Q: The target is CGI121, a subunit of the Kluyveromyces EKC/KEOPS complex.

Target sequence: MAGIVLKYKIPQFQEYTIHVQKYNNVTNSSELRSKLAELPFAYIDSKTVISVEQLSSAIYKAILETEYNRMRTRTIHSECILSLSPSSNIGDALNRFGIKEGTTDIIVIKIIEDSNEEPYDGNASVDGDLVPVSDDEFSTSADKEIIKTVCIPCDKL

Starting minibinder: GRVRPVPLRVRFDGEEREFEARFRYDERDEEYLVFVFVDDEDGDLEVYVFAKPKRDVKSFDELVRRVERELRRWLERRR

Computed backbone of the complex, before any changes:
């Protein structure tokens, strides 16, 4: 299953517009990284994500923490990145799961809480190739050794 | 947590529709997460996310039936 945009619908938290896109061959990760505080998106190193379910679980967790006023980070987008991490150390999570200076495969998460807002920037300032979001695409970009270290269940069936 | 691909069957608007769902157990929060995949006309992929606390679930079959009912209600509201 694949789509150019992955859209999450959480029936118990209907106010969120949640879109995910993936970019390959990205050339401006260092620029994006220098501007993270100004950008209203989460930029994730695709090496750290193996499946739609892994990503979906982290996004759900971030929404849950936001709804119950238990956020550990300043924004819902950084909360998504933290939610991928087995560690509660915010700096460690951002360094491991966020984009790095040379990251070429990026997952972008866009979350808007207000249904009255205009849709966000379609390419999220990324200079790269938009590709479908799918388990196959995630698996291609993922680093299997990194995935083993993030405590993702090894018995996925 | 395990991921199990399971078809969900929903009777909606006089027709039975089938959706792929994947079930994952979250040990930290002790709940089942259910991801239901729905194709979008625009070439996008929608994922519906349902969460059910472990203590509220008596069996896998009951969990599936509960998600099928909730999915049906959600789809009906969007019409």
């Amino acid at each position: 299953m694949a789509g150019i945009v992955l859209k999450y619908k959480i029936p118990q938290f209907q106010e969120y517009t949640i879109h995910v896109q993936k970019y390959n061959n990205v050339t401006n990760s260092s620029e994006l990284r220098s501007k993270l505080a100004e950008l209203p998106f989460a930029y994730i190193d695709s090496k750290t994500v193996i499946s739609v379910e892994q990503l979906s679980s982290a996004i759900y967790k971030a929404i849950l923490e936001t709804e119950y006023n238990r956020m550990r980070t300043r924004t819902i987008h950084s909360e998504c990145i933290l939610s991928l991490s087995p560690s509660s150390n915010i700096g460690d999570a951002l360094n491991r799961f966020g984009i790095k200076e040379g990251t070429t495969d990026i997952i972008v998460i866009k979350i808007i809480e207000d249904s009255n807002e205009e849709p966000y920037d379609g390419n999220a300032s990324v200079d790269g190739d938009l590709v479908p979001v799918s388990d196959d695409e995630f698996s291609t970009s993922a680093d299997k050794e990194i995935i083993k270290t993030v405590c993702i269940p090894c018995d996925k069936l | 947590g395990r991921v199990r691909p399971v078809p969900l069957r929903v009777r909606f608007d006089g027709e039975e529709r089938e959706f792929e769902a994947r079930f994952r157990y979250d040990e930290r929060d002790e709940e089942y997460l259910v991801f239901v995949f729905v194709d979008d006309e625009d070439g996008d992929l929608e994922v519906y996310v349902f969460a059910k606390p472990k203590r509220d679930v008596k069996s896998f079959d009951e969990l599936v039936r509960r998600v099928e009912r909730e999915l049906r209600r959600w789809l009906e509201r969007r019409r």

Structures and effects on binding are all computed, and nothing has been measured.

Is the binder with E20P+R24A+V47W predicted to be weaker or stronger?

A: Much weaker, with no reliable pose. The binder's V47 lies against target L6 and Y8, its backbone paired with target K7 and K9. Tryptophan may crowd that pairing, though the other replacements could contribute.

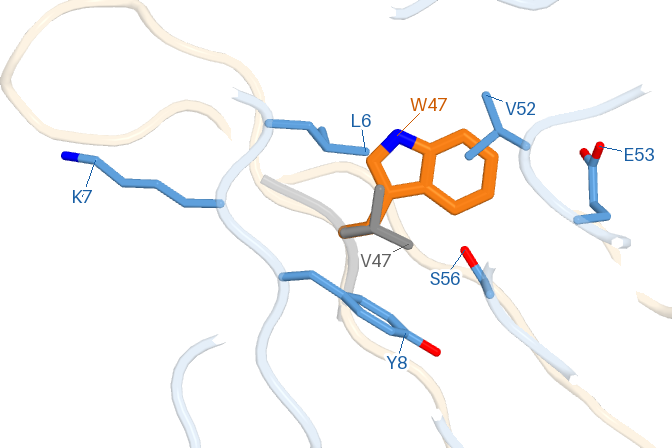
V47W near target L6, K7 and Y8, with the old side chain gray, the new one orange and target residues blue. Throughout, dashed lines are the polar contacts of just the one model drawn; the text counts only contacts that most of the models share.

Q: After Y48F+V49I, is binding expected to be more or less avid?

A: Far less avid. The binder shifts: F48 leaves target K9, and I49 hydrogen-bonds to target Q12 in place of K9. Links to target I4, V5 and K7 also go, suggesting the paired strands slip.

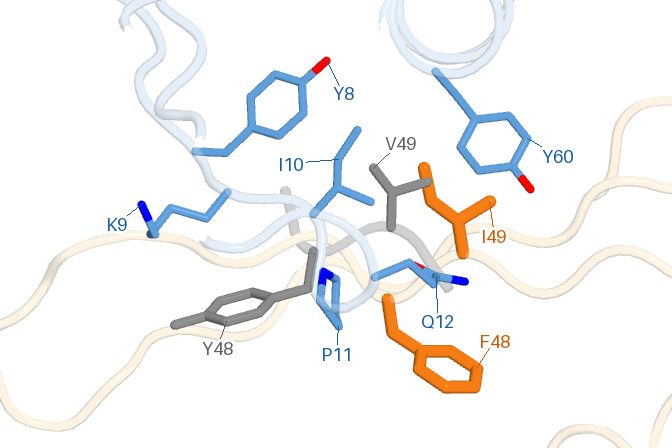
Y48F and V49I with target Y8, K9, I10, Q12 and Y60.

Q: Is V49L+R78L predicted to improve on the parent?

A: No, it is a large step backward, without a dependable pose. Binder R78 has no steady contact, whereas V49 nestles against target Y8, I10 and Y60. Leucine, branching farther from the backbone, may fit poorly there.

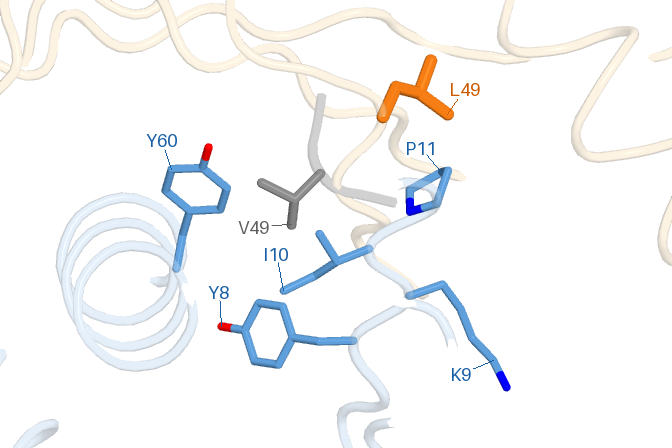
V49L laid onto the parent's pose, near target Y8, I10 and Y60.

Q: Would dropping D29E+L45P mean missing a better binder?

A: Yes, it is predicted to bind better and becomes the parent. The longer E29 trades a salt bridge with target K61 for one with R70 and reaches L64. P45, lacking a backbone NH, gives up pairing with target V5 but keeps K7 and rests on G3, V5 and L6. Either replacement could be responsible.

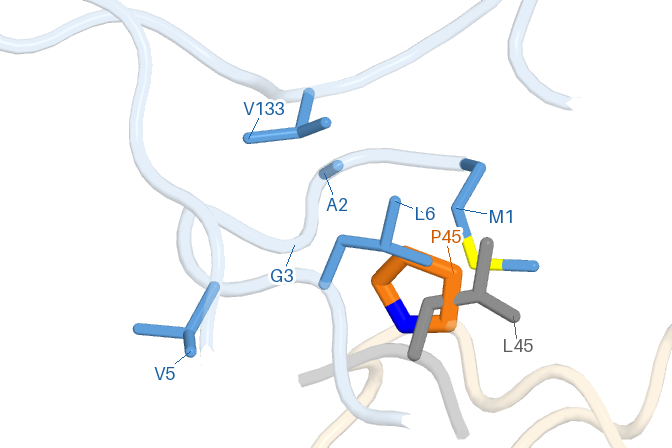
L45P beside target G3, V5 and L6.

Q: Weaker or stronger in the model: R22G+F23N+Y48F?

A: Much weaker. Glycine removes R22's packing on target E53, and the binder's D40 and D44 lose their salt bridges to target K7. F48 still touches target K9, but Y48F now features in two failing mutants, so its missing hydroxyl may matter.

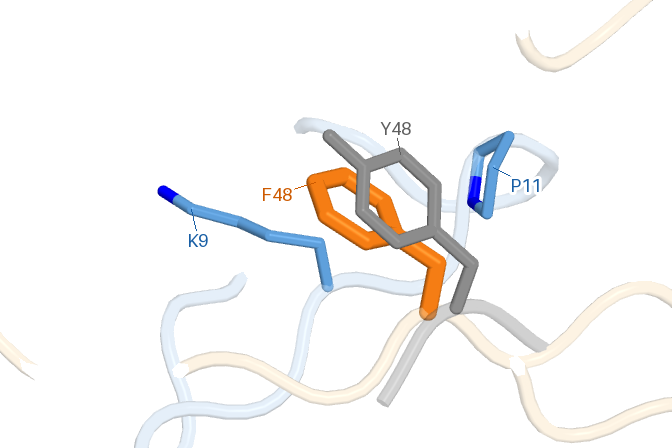
Y48F with target K9 and P11.

Q: Does R24T+E31D make predicted binding more or less avid?

A: Apparently neither, so the parent stays. T24 gives up arginine's bonds to target E53 and S57, and the shorter D31 loses a hydrogen bond to target Y60. New contacts with target C154 may compensate.

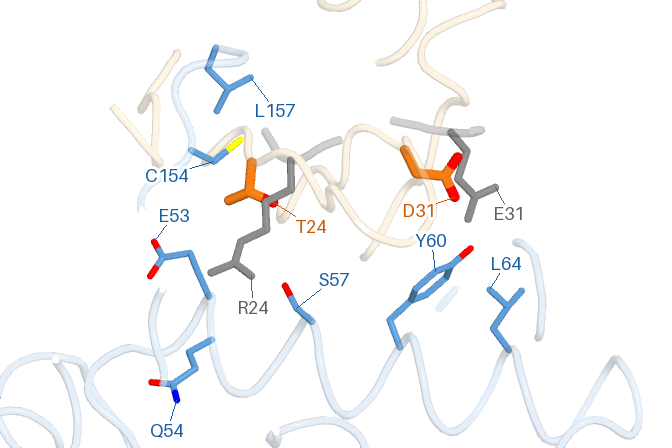
R24T and E31D near target E53, S57 and Y60.

Q: Is E46R+V49I a predicted improvement?

A: No, roughly equal. I49 keeps the backbone pairing and additionally reaches target S56, while R46 puts positive charge beside target K7, which loses its salt bridge with binder D40. These effects may cancel.

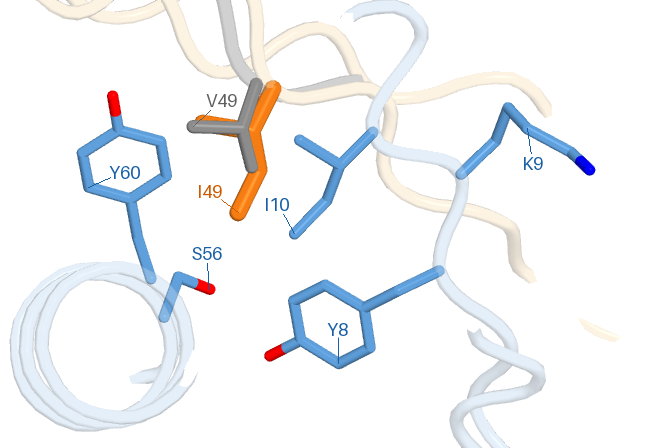
V49I among target Y8, I10, S56 and Y60.

Q: If I skip E46S+F50H, do I miss a better binder?

A: No, predicted binding falls sharply, and the pose is uncertain. Binder E46 rests on target K7 and F50 on target P11. Smaller or more polar side chains probably cover that strand less well.

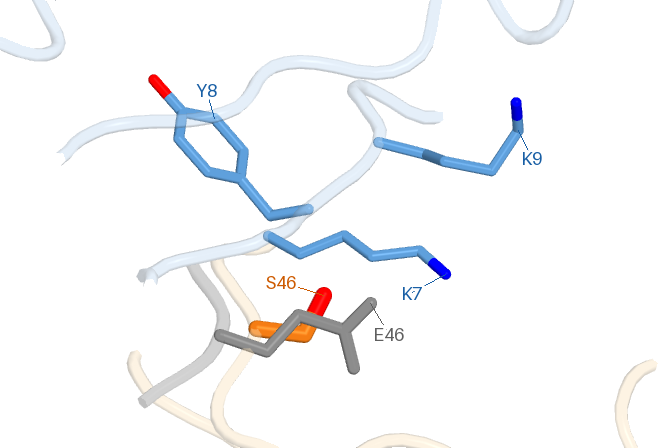
E46S near target K7, Y8 and K9.

Q: Is R22Y+R28E+F50Y modelled as weaker or stronger?

A: Much weaker, with no trustworthy pose. E28 might be expected to relieve repulsion from target K61 and R72, but the other replacements alter residues touching target E53 and P11. The cause is unresolved.

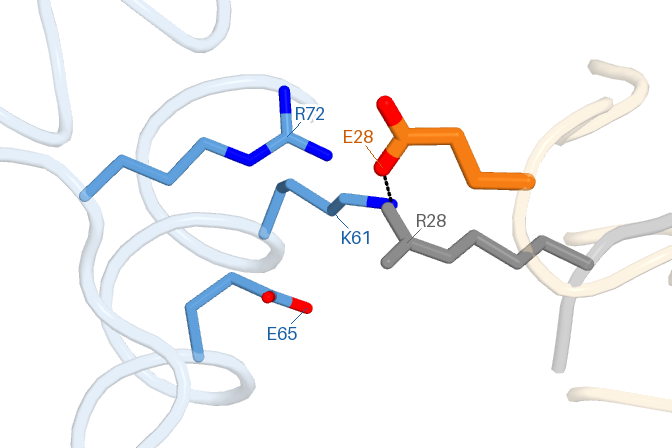
R28E near target K61, E65 and R72.

Q: After R22Y+V49L, is computed binding more or less avid?

A: Far less avid, again without a settled pose. Tyrosine removes a positive charge beside target E53, and leucine reshapes the contact with target I10. Each has appeared in another failing mutant, but neither alone.

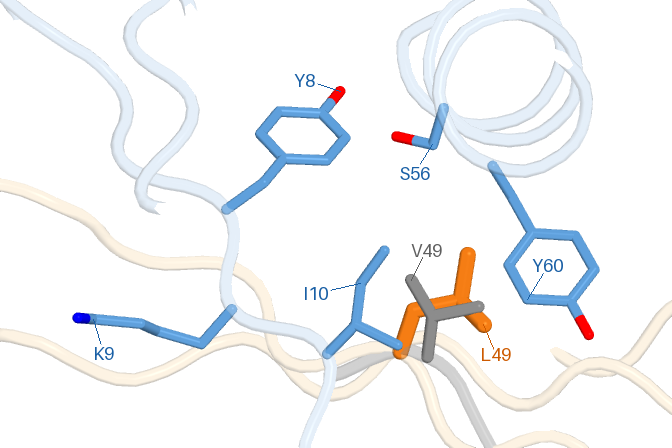
V49L with target Y8, I10 and Y60.

Q: Do the predictions put F35N+V47G ahead of the parent?

A: No, far behind, with no convincing pose. Binder F35 covers target helix residues E53, S56 and S57, and V47 touches target Y8. The replacements remove hydrophobic bulk, and glycine probably loosens the pairing strand.

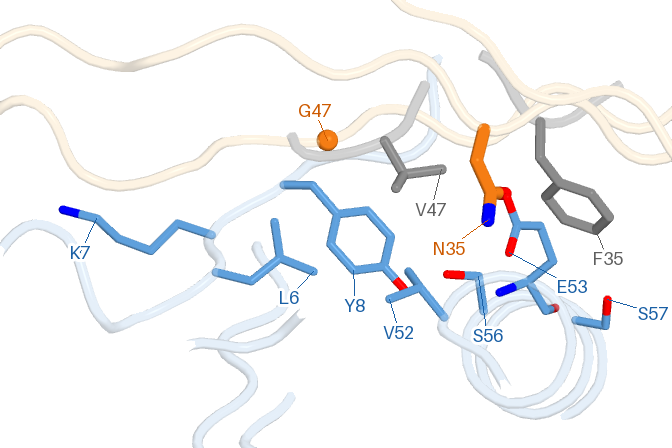
F35N and V47G near target Y8, E53, S56 and S57.

Q: Would leaving out F37M+V47I+W74L cost me a better binder?

A: No, it is predicted to bind about the same. I47 preserves the pairing and adds target L6, M37 loses target V52, and L74 keeps only target P11. Unlike tryptophan or glycine, isoleucine retains valine's strand-friendly branching.

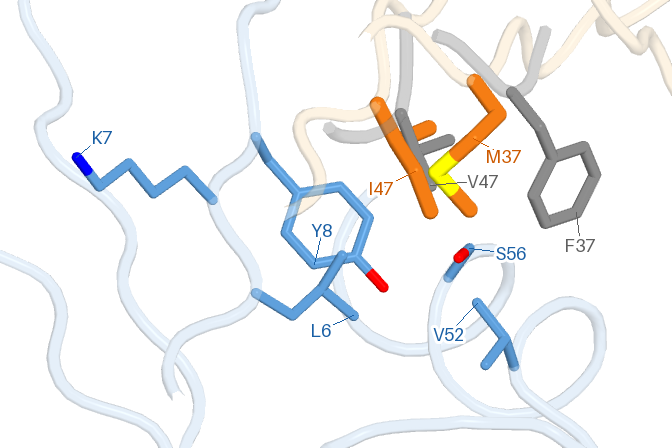
V47I and F37M near target L6, Y8 and V52.

Q: Weaker or stronger, by prediction: R24M+E46L?

A: Stronger, and it becomes the parent. L46 lies against target Y8 as well as K7, and binder D42 gains a salt bridge to K7. M24 surrenders arginine's bonds to target E53 and S57, so better coverage of the target strand is a plausible, unproven explanation.

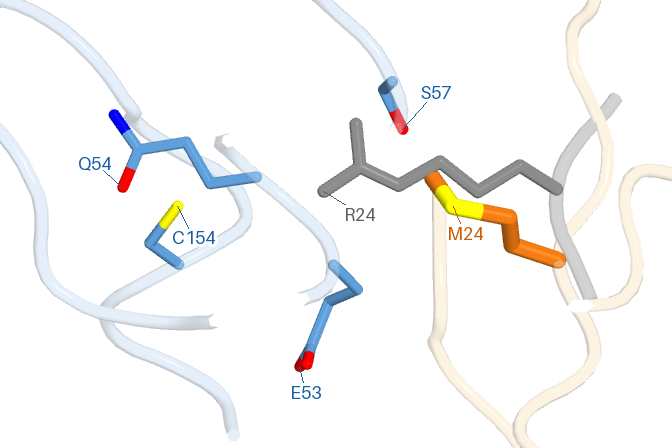
R24M near target E53, Q54 and S57.

Q: With R22K+F37Y+V49I, is binding expected to be more or less avid?

A: More avid, so this is the new parent. K22 keeps the salt bridge to target E53, though not D135. Y37 swaps packing on target V52 for a hydrogen bond to E53, and I49 extends from target I10 to Y8, S56 and Y60. The credit cannot be divided.

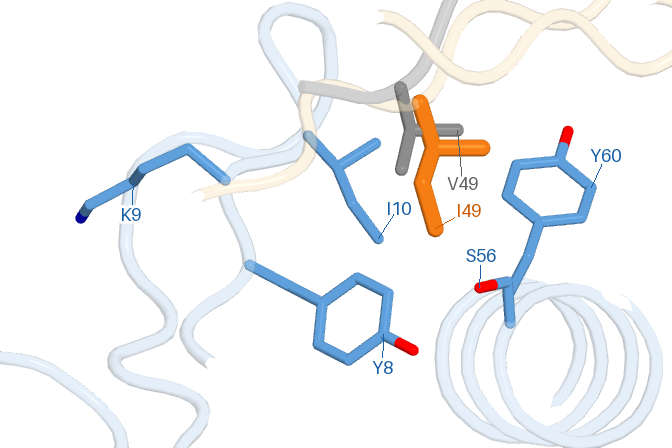
V49I against target Y8, I10, S56 and Y60.

Q: Is V38A+R77A computed to beat the parent?

A: No, they are roughly equal. Binder V38 has no lasting target contact and R77 only grazes target Q14, so trimming them presumably costs little.

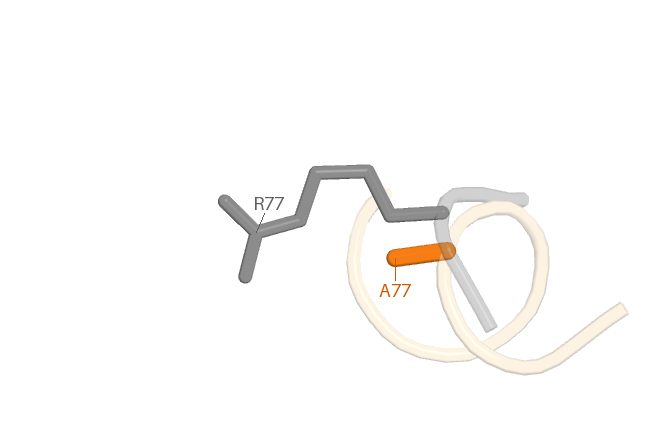
R77A, with the parent laid onto the new pose and no target residue close enough to draw.

Q: Suppose I drop R2H+F35R. Do I lose a better binder?

A: No, predicted binding declines steeply. H2 loses target D155. R35 forms a salt bridge with target E53 but abandons S56 and S57, while binder K22 loses E53. The new charge seems a poor substitute for the ring.

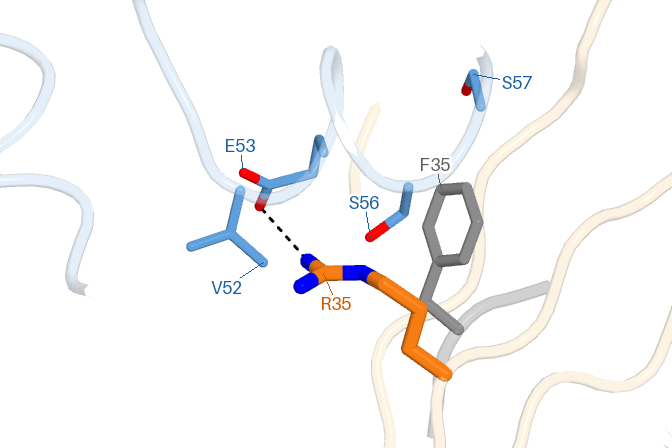
F35R with target E53, S56 and S57.

Q: Is the binder with Y25R+F35Y predicted weaker or stronger?

A: Weaker. R25 loses tyrosine's contact with target K156, perhaps through repulsion. Y35 still covers target E53 and S56 and hydrogen-bonds to S57, but binder L33 loses its contact with S57.

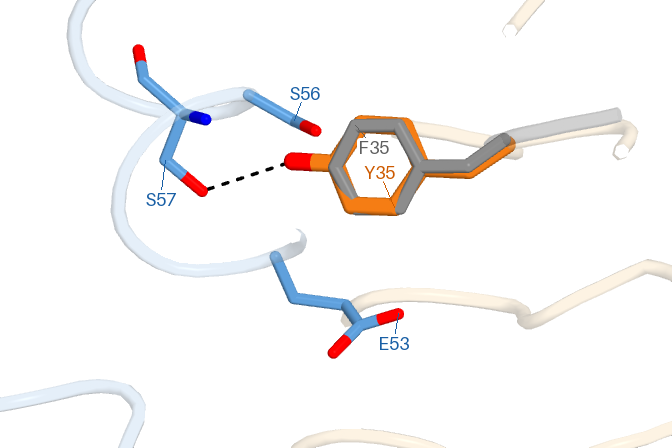
F35Y with target E53, S56 and S57.

Q: Does D42M+I49D leave modelled binding more or less avid?

A: Far less avid, with no credible pose. M42 cannot form aspartate's salt bridge to target K7, and D49 would put a charge among target Y8, I10 and Y60, a probably costly burial.

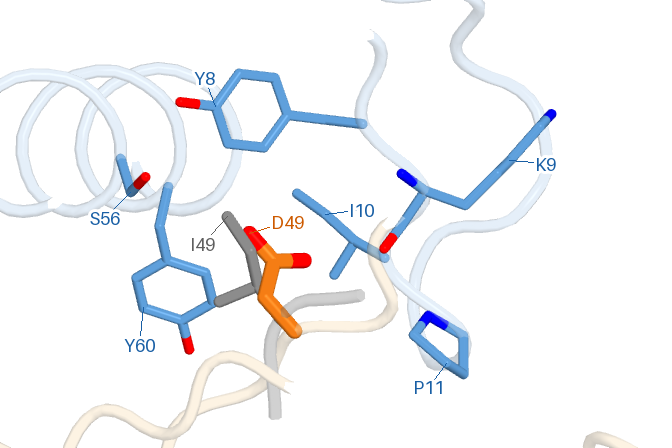
I49D laid onto the parent's pose, near target Y8, I10 and Y60.

Q: Is R2H+M24S a predicted improvement on the parent?

A: No, a step backward. H2 touches target C154 in place of D155, and the small S24 loses the contact methionine makes with target P153 in this parent. The hold on the target's tail probably suffers.

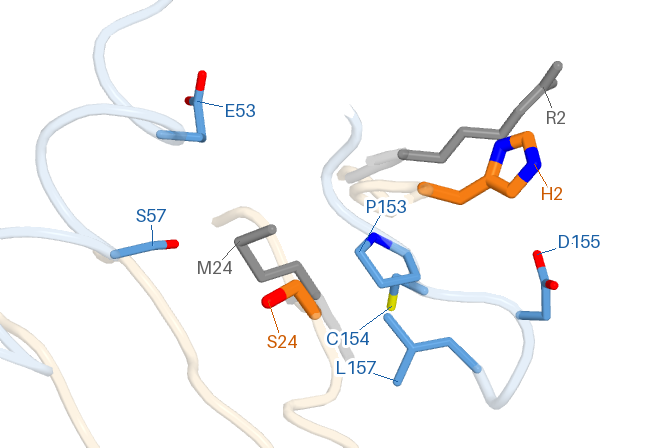
R2H and M24S near target P153, C154 and D155.

Q: Which design comes out best overall?

A: The one combining D29E+L45P, R24M+E46L and R22K+F37Y+V49I. It is predicted to bind far better than the start, with a confidently modelled interface.

Final sequence: GRVRPVPLRVRFDGEEREFEAKFMYDEREEEYLVFVYVDDEDGDPLVYIFAKPKRDVKSFDELVRRVERELRRWLERRR

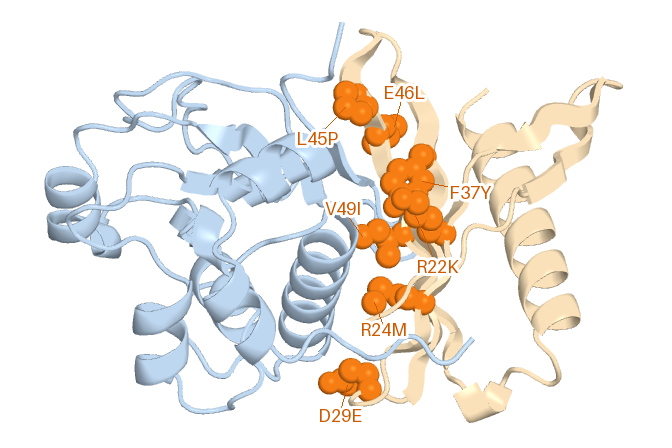
The final complex, with the target pale blue, the binder pale orange and side chains that differ from the start as orange spheres.

Q: What does this target want from a binder?

A: The predictions favor a binder strand, residues 45 to 50, paired with the backbone of target K7 and K9. They favor valine or isoleucine at binder positions 47 and 49, supported by P45, L46, Y48 and F50, with acidic residues at 40, 42 and 44 around target K7.

Against the target helix, they favor binder F35 over S56 and S57, and a positive residue at 22 plus Y37 for target E53. Binder R2, M24 and Y25 hold the target's tail.

They disfavor tryptophan or glycine at binder position 47, leucine or aspartate at 49, phenylalanine at 48, and replacing F35 or F50 with something more polar. Since every mutant combines replacements, these individual preferences remain inferences.